The starting design was a 64-residue minibinder with three helices, and its target was a Ribonucleases P/MRP subunit Pop8-like domain-containing protein from Synchytrium. Every structure and binding effect described here was computed rather than measured.

Target sequence: MATERIILNTPKWYYLSVSLISDPPHPLDELYFRNAMSMALREAFGISGMSTPLDLLRFDHQAQHAFIRIPQVYLIQVQSALTLLHSLDDRTCRFHVHQVSAHLMSLAVDNRVIRV

Starting design: DLYEKLKKNYKNMSKEEVIEDLEERLEKLKELREEADPEKQKKTAEMIDKYIDALERILEEYRQ

The two are predicted to dock like this:
């Protein structure tokens, strides 16, 4: 069962709102969108960049948008890699990081989140 | 060579498109560079510096 001790070294998480724009438009599925972020890390920081912890929390296929979670220690590395990506599989593309927050709820407020 | 690799990304773009693209990317990279911890994120900061240097070289060529 769960331990009674509080683990005080829990990593500080950051949440990013990210979209991908391709020219011409080429919507990716969730797996390939995740792979595009890993390739951006590999291109910028080498093969070790592909092991950066990156959780995709929500993916909107139509908007080509994701909310992702990363440890604070990788925040600069991930944003830099996403900023640097210029192409994927010979298609011109560009990530946009719309928002960075330590609090998921500030990213999740959206006109589509809850209407009922 | 990082400069040569990055320069290929722009060979089929107009001068104005390249300048706008590079100014936007450089602005963001410089913000991130200032946020990087020089002791704990040394390798990341060094790589960002290399990219900034290369992109600034390309940008200066197009502004002439």
């Amino acid at each position: 069962m769960a331990t009674e001790r509080i683990i005080l070294n829990t990593p500080k998480w950051y949440y990013l709102s990210v979209s991908l724009i391709s020219d011409p438009p080429h919507p990716l599925d969730e797996l390939y969108f995740r792979n595009a972020m890993s390739m951006a890390l590999r291109e910028a920081f080498g093969i070790s960049g592909m092991s950066t912890p990156l959780d995709l929390l929500r993916f909107d296929h139509q908007a080509q948008h994701a909310f992702i979670r990363i440890p604070q220690v990788y925040l600069i590395q991930v944003q830099s890699a996403l900023t640097l990506l210029h192409s994927l599989d010979d298609r011109t593309c560009r990530f946009h990081v719309h928002q960075v927050s330590a609090h998921l709820m500030s990213l999740a407020v959206d006109n589509r989140v809850i209407r009922v | 060579d990082l400069y040569e690799k990055l320069k290929k990304n722009y060979k089929n773009m107009s001068k104005e498109e390249v300048i706008e693209d590079l100014e936007e990317r450089l602005e963001k990279l410089k913000e991130l560079r200032e946020e990087a911890d020089p002791e704990k994120q040394k390798k990341t900061a060094e790589m960002i510096d290399k990219y900034i240097d290369a992109l600034e070289r390309i940008l200066e060529e197009y502004r002439q």

The binder's second helix laid Lys28, Leu29 and Leu32 along the target helix running from Ile76 to Leu84, while its Asp21 and Glu24 formed salt bridges with target Arg94. The third helix spanned that same target helix and the patch around target Phe45. The first helix reached target Glu43 and His86.

## Round 1

We begin with Leu6Phe, Glu20Lys and Tyr51Leu. Of the old residues, only Tyr51 had steady contacts, hydrogen-bonding to the target's Glu43 backbone and resting against Ala44 and Leu84. The computed verdict on the trio was reduced binding.

Leu51 kept only target Leu84, Phe6 grazed target Glu43, and Lys20 found no partner. Losing the ring may have left this patch poorly covered. The starting design remained the current lead.

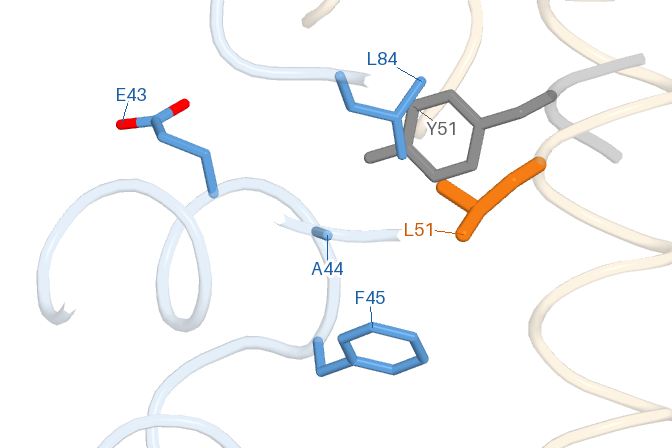
Tyr51Leu beside target Glu43, Ala44, Phe45 and Leu84, with the old side chain gray, the new one orange and target residues blue. In every panel, a dashed line is a polar contact in that particular model; the description keeps to bonds found in a majority of the models.

## Round 2

Next came Asn9Asp, Lys28Leu and Leu29Tyr. Asn9 had touched target His86, Lys28 target Thr83, and Leu29 target Ser80, Thr83 and Leu84. Introducing these into the binder sharply decreased its predicted affinity.

The variant could not be placed reliably on the target. Tyrosine may have been too bulky at position 29, but no substitution was isolated.

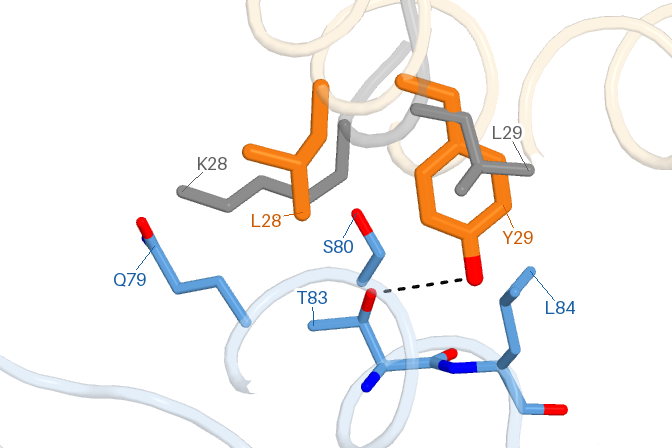
Leu29Tyr and Lys28Leu with target Gln79, Ser80, Thr83 and Leu84.

## Round 3

Leu29Phe alone changed the residue facing target Ser80, Thr83 and Leu84. So, this variant versus the current lead: it was predicted to bind far more weakly.

Phe29 kept the same partners, but binder Ile48 lost target Ser80. The larger ring probably disturbed the packing next door.

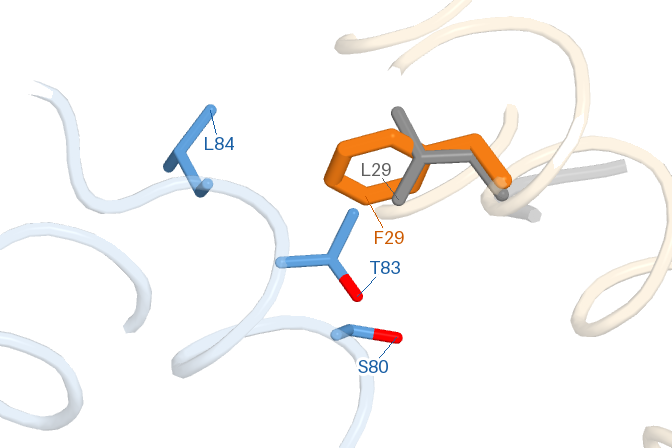
Leu29Phe with target Ser80, Thr83 and Leu84.

## Round 4

Thr44Asp, Met47Lys and Tyr51Asn all lay on the third helix. Thr44 had met target Phe45, Ile76 and Gln77, Met47 target Phe45, and Tyr51 target Glu43, Ala44 and Leu84. Note that this set was expected to weaken the complex.

Asp44 only skimmed its neighbours, Lys47 stayed on target Phe45, and Asn51 kept just target Leu84. New hydrogen bonds appeared elsewhere, but charged and polar groups likely suited this largely nonpolar patch poorly.

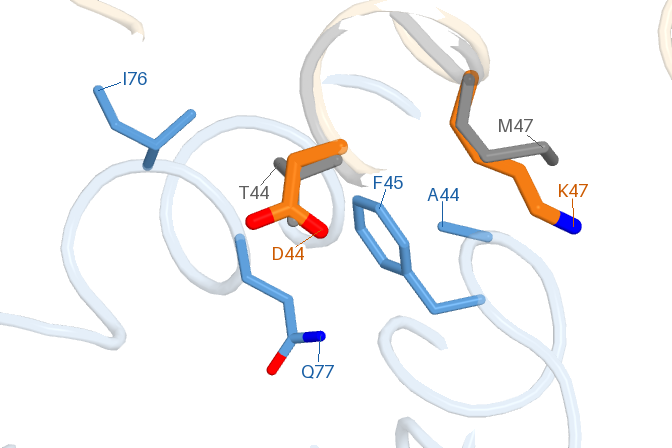
Thr44Asp and Met47Lys with target Ala44, Phe45, Ile76 and Gln77.

## Round 5

Asn9Gln lengthened the side chain lying against target His86. Predicted binding under this substitution was severely impaired.

Gln9 still met that histidine, but binder Lys5 lost its salt bridge to target Glu43. One extra methylene may have shifted the first helix.

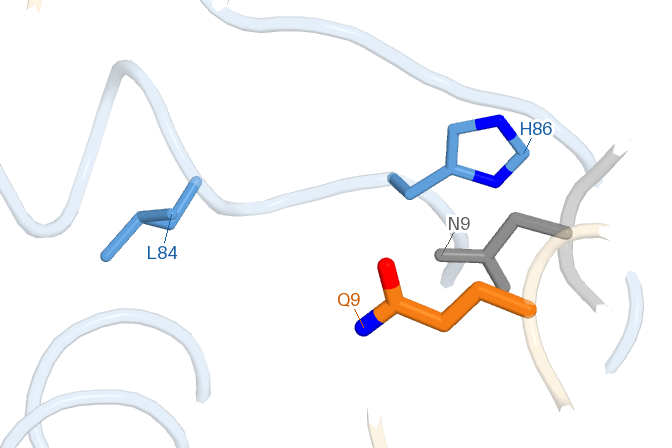
Asn9Gln with target Leu84 and His86.

## Round 6

This round combined Lys28Met, Thr44Ser and Leu55Gly. Lys28 had rested on target Thr83 and Thr44 on target Phe45, Ile76 and Gln77, while Leu55 brushed target Leu84. The computed verdict was greatly reduced binding.

Met28 and Ser44 made only glancing contacts, and Gly55 had no steady one. Thinner packing could have contributed, as could glycine's tendency to destabilize helices.

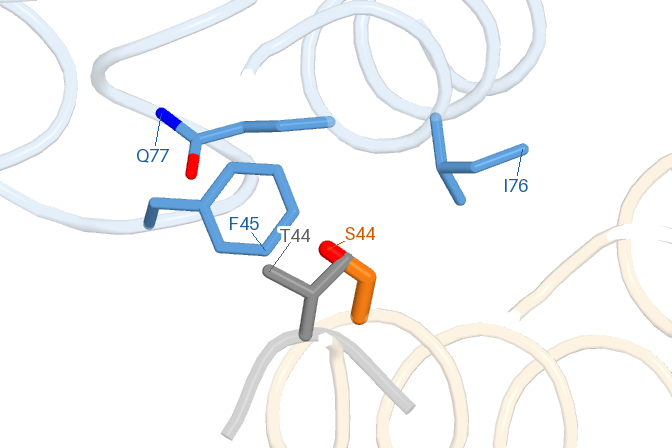
Thr44Ser with target Phe45, Ile76 and Gln77.

## Round 7

Then came Leu32Ser, Gln41Phe and Thr44Met. Leu32 had covered target Ile76, Gln79 and Ser80, the loop residue Gln41 had grazed target Val73 and Ile76, and Thr44 had met target Phe45, Ile76 and Gln77. Introducing them greatly decreased the modelled affinity.

No dependable binding arrangement emerged. Removing bulk at one spot and adding it nearby may have spoiled the fit.

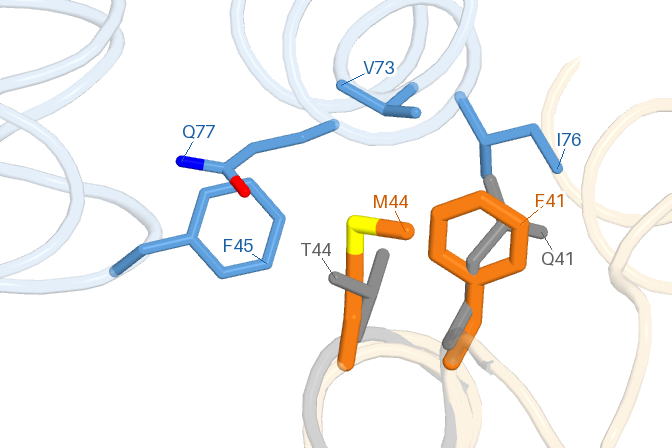
Thr44Met and Gln41Phe with target Phe45, Val73, Ile76 and Gln77.

## Round 8

Arg25Asn replaced a second-helix residue that hydrogen-bonded to the target backbone at Thr83 and Leu85 and lay against His86 and Arg94. So, the variant versus the current lead: they were predicted to bind about equally, and the lead stayed.

Asn25 touched target Thr83 and hydrogen-bonded to Arg94. Binder Asp21 gained a hydrogen bond to target His86, while binder Glu24 lost its salt bridge and Leu29 some packing. The new bonds, plus relief from repulsion between two arginines, perhaps offset the losses.

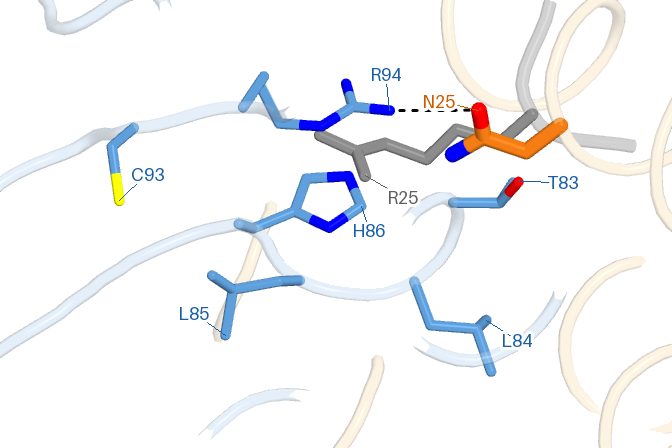
Arg25Asn with target Thr83, Leu85, His86 and Arg94.

## Round 9

Ile48Met, Tyr51Phe and Tyr62Lys altered the third helix. Ile48 had touched target Ser80, Tyr51 had met target Glu43, Ala44 and Leu84, and Tyr62 had no steady partner. Note that the combination was expected to strengthen the complex, so it became the current lead.

Met48 reached target Ile76 as well as Ser80. Phe51 gave up the backbone hydrogen bond but kept its packing, and Lys62 stayed off the interface. Flexible methionine plausibly fitted better, though the credit cannot be divided.

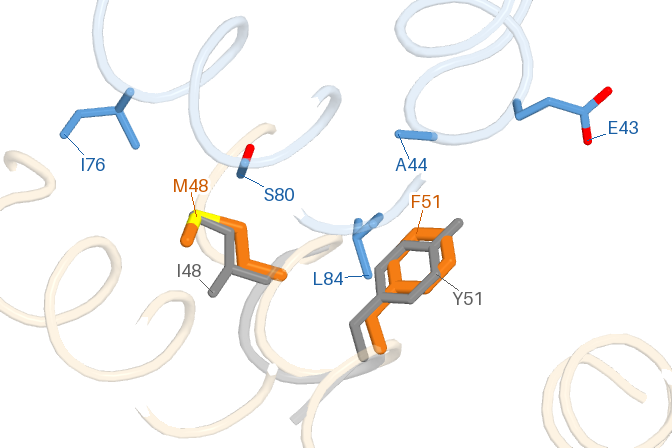
Tyr51Phe and Ile48Met with target Glu43, Ala44, Ile76, Ser80 and Leu84.

## Round 10

The new lead received Lys5Arg, Leu32Asn and Ala36Val. Lys5 had paired with target Glu43, Leu32 had covered target Gln79 and Ser80, and Ala36 had brushed target Ile76. Modelled binding under these substitutions was badly impaired.

The binder's position became uncertain, leaving no contacts to interpret. Polar asparagine may have been a poor stand-in for leucine.

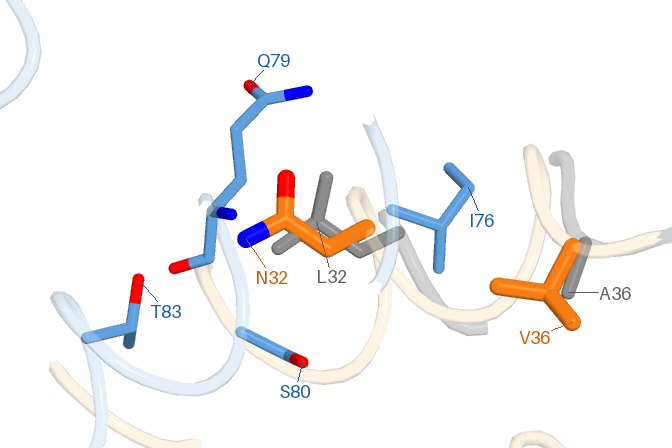
Leu32Asn and Ala36Val, laid onto the earlier design's pose, with target Ile76, Gln79, Ser80 and Thr83.

## Round 11

Asn9Tyr, Asp21Glu and Met48Gln followed. Asn9 had touched target His86, Asp21 had held target Arg94 by a salt bridge and a backbone hydrogen bond, and Met48 had met target Ile76 and Ser80. The predicted verdict was much reduced binding.

Tyr9 spread over target His86, Ser87 and Thr92, but Glu21 merely touched target Arg94. Gln48 hydrogen-bonded to target Ser80 and left Ile76, and binder Leu29 lost packing. The new contacts apparently could not repay those losses.

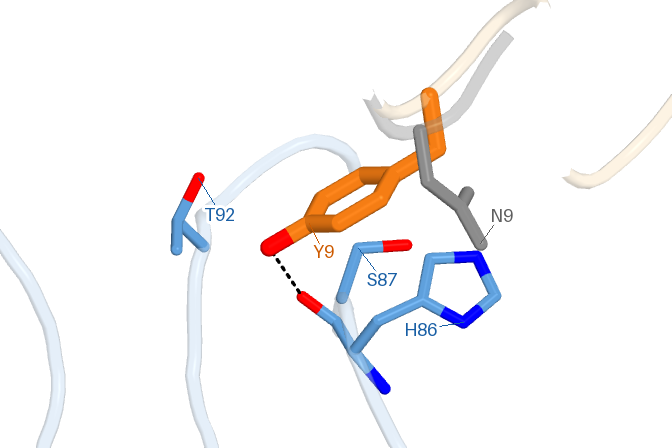
Asn9Tyr with target His86, Ser87 and Thr92.

## Round 12

Here the substitutions were Asp21Leu, Leu32Val and Thr44Glu. Asp21 had paired with target Arg94, Leu32 had met target Gln79 and Ser80, and Thr44 target Phe45 and Gln77. Introducing them steeply decreased the computed affinity.

There was no trustworthy placement. Leucine cannot form a salt bridge and valine has a shorter reach, so either could have mattered, as could the added charge at position 44.

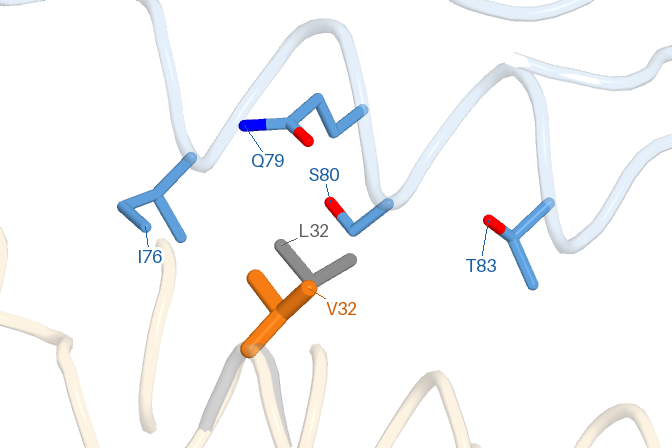
Leu32Val, laid onto the earlier design's pose, with target Ile76, Gln79, Ser80 and Thr83.

## Round 13

Ala36Val now came alone, at the loop position that brushed target Ile76. So, the variant versus the current lead: it was predicted to bind far more weakly.

Val36 pressed against that isoleucine, but binder Gln41 lost contact with it, and binder Thr44 lost target Gln77. The branched side chain may have pushed its neighbours away, which could also help explain round 10.

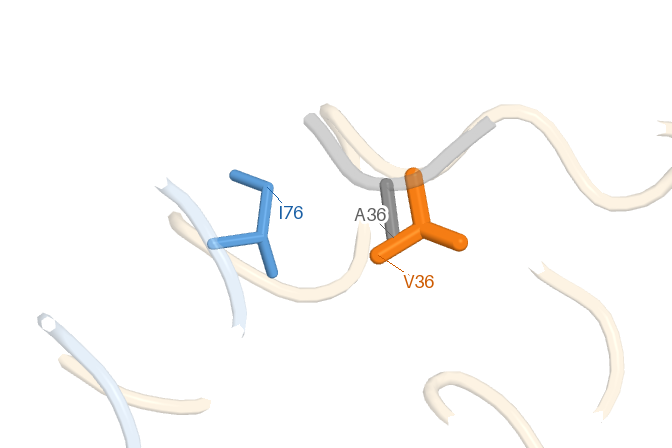
Ala36Val with target Ile76.

## Round 14

Lys28Ile changed the second-helix residue resting on target Thr83. Note that it was expected to strengthen the complex, and it was carried into the current lead.

Ile28 had the same partner, so the contacts alone do not explain the gain. A compact nonpolar side chain may have suited threonine's methyl group better.

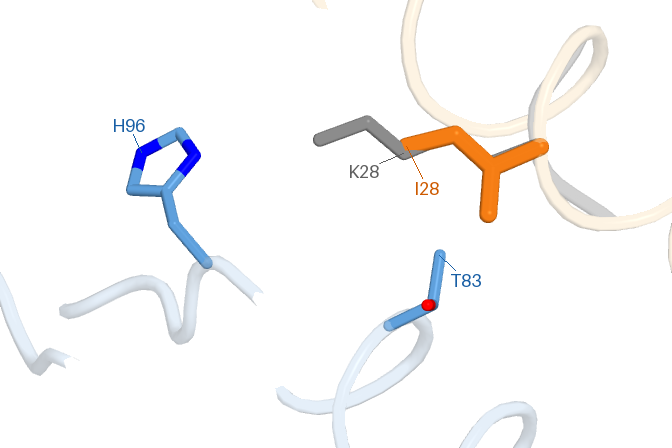
Lys28Ile with target Thr83 and His96.

## Round 15

Asn9Gln, Ile28Ala and Leu32Phe replaced residues touching target His86, Thr83 and Gln79, respectively. Predicted binding under this set was heavily impaired.

The complex could not be modelled with confidence. Asn9Gln had already been costly alone, so the other two need not have been responsible.

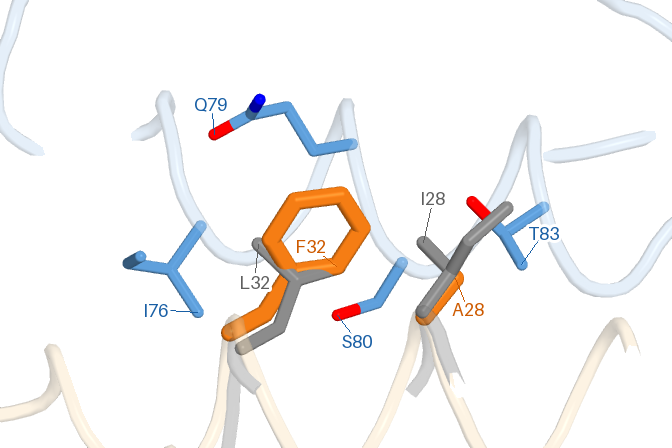
Leu32Phe and Ile28Ala with target Ile76, Gln79, Ser80 and Thr83.

## Round 16

Asn9Ser, Ile28Thr and Leu32His changed those same partners of target His86, Thr83 and Gln79. The computed verdict was sharply reduced binding.

Again no reliable arrangement appeared. Making two nonpolar positions polar may have loosened the second helix's grip.

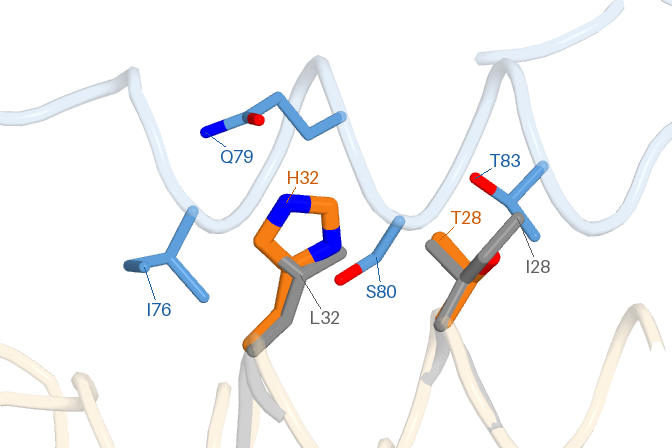
Leu32His and Ile28Thr, laid onto the earlier design's pose, with target Ile76, Gln79, Ser80 and Thr83.

## Round 17

Next were Lys5Arg, Met48Leu and Lys62Tyr. Lys5 had paired with target Glu43, Met48 had touched target Ile76 and Ser80, and Lys62 had no steady contact. Introducing them left predicted affinity essentially unchanged, and they were not kept.

Arg5 hydrogen-bonded to the target's Glu43 backbone. Leu48 kept only target Ser80, but binder Leu32 and Thr44 picked up target Ile76, which perhaps compensated.

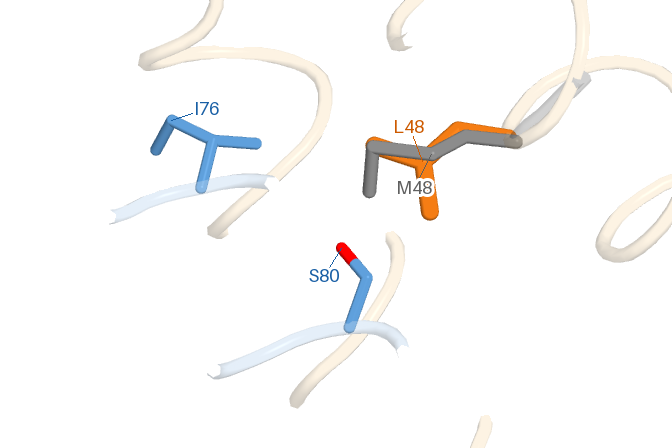
Met48Leu with target Ile76 and Ser80.

## Round 18

Asp1Ser, Leu6Phe and Lys43Tyr all replaced residues without steady target contacts. So, this variant versus the current lead: it was predicted to bind more tightly, and took over as lead.

Phe6 brushed target Leu84, Tyr43 grazed target Phe45 and Ser48, and Ser1 remained free. Binder Phe51 also gained target Phe45. The added rings may have extended the nonpolar interface, although none of the substitutions was tested alone.

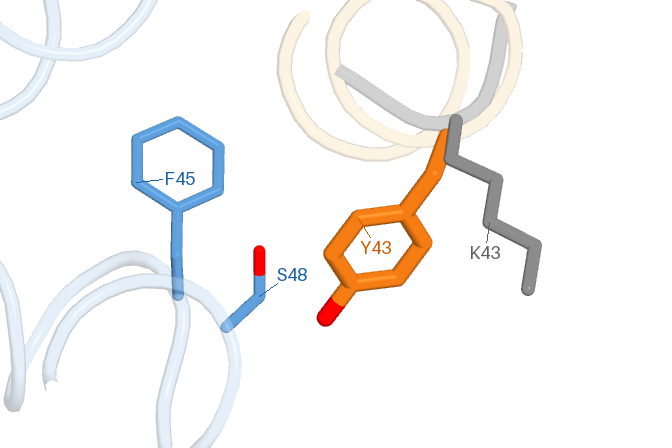
Lys43Tyr with target Phe45 and Ser48.

## Round 19

Leu29Phe, Leu32Met and Gln41Asn came together. Leu29 had covered target Ser80, Thr83 and Leu84, Leu32 had met target Gln79, and Gln41 had skimmed target Val73 and Ile76. Note that they were expected to weaken the complex greatly.

No convincing placement was found. Crowding by Phe29 was a likely contributor, given its effect alone in round 3.

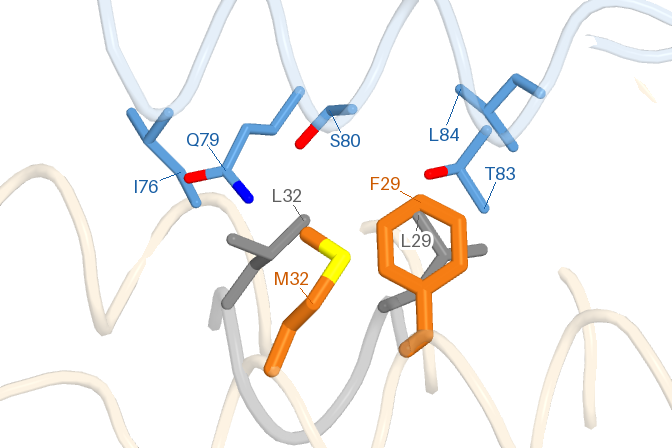
Leu29Phe and Leu32Met with target Ile76, Gln79, Ser80, Thr83 and Leu84.

## The design and its lessons

The best design overall came from round 18 and carried Asp1Ser, Leu6Phe, Lys28Ile, Lys43Tyr, Ile48Met, Tyr51Phe and Tyr62Lys. It was predicted to bind far better than the start, with a confidently modelled interface.

Final design: SLYEKFKKNYKNMSKEEVIEDLEERLEILKELREEADPEKQKYTAEMMDKFIDALERILEEKRQ

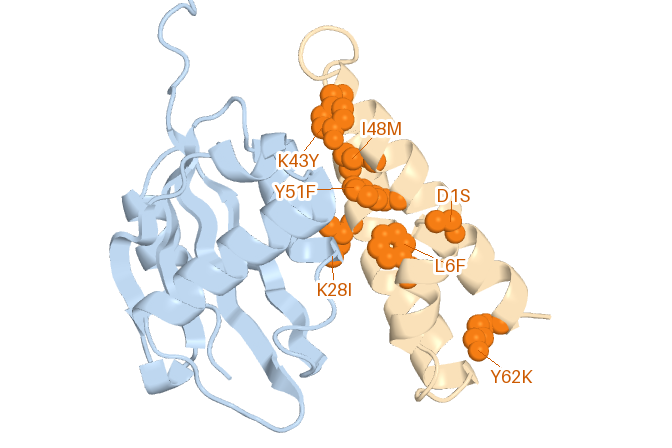
The whole final complex, with the target pale blue, the binder pale orange and side chains that differ from the start as orange spheres.

What did this target want? The predictions favored a closely fitted nonpolar face against its Ile76 to Leu84 helix and its Phe45. On the binder, that meant Ile28, Leu29 and Leu32 on the second helix, with Thr44, Met47, methionine or perhaps leucine at 48, and an aromatic ring at 51 on the third. Only Ile28 was shown to help on its own, and the peripheral rings at 6 and 43 were favored as part of a group.

Around that face, the favored designs kept binder Lys5 opposite target Glu43, binder Asn9 and Tyr10 on target His86, and binder Asp21 and Glu24 beside target Arg94. Binder position 25 accepted arginine or asparagine.

The predictions argued most directly against extra bulk at binder positions 9, 29 and 36. They also disfavored every variant that replaced Leu32 or Thr44, or put charged or amide side chains at 47, 48 or 51, although those changes always came with others.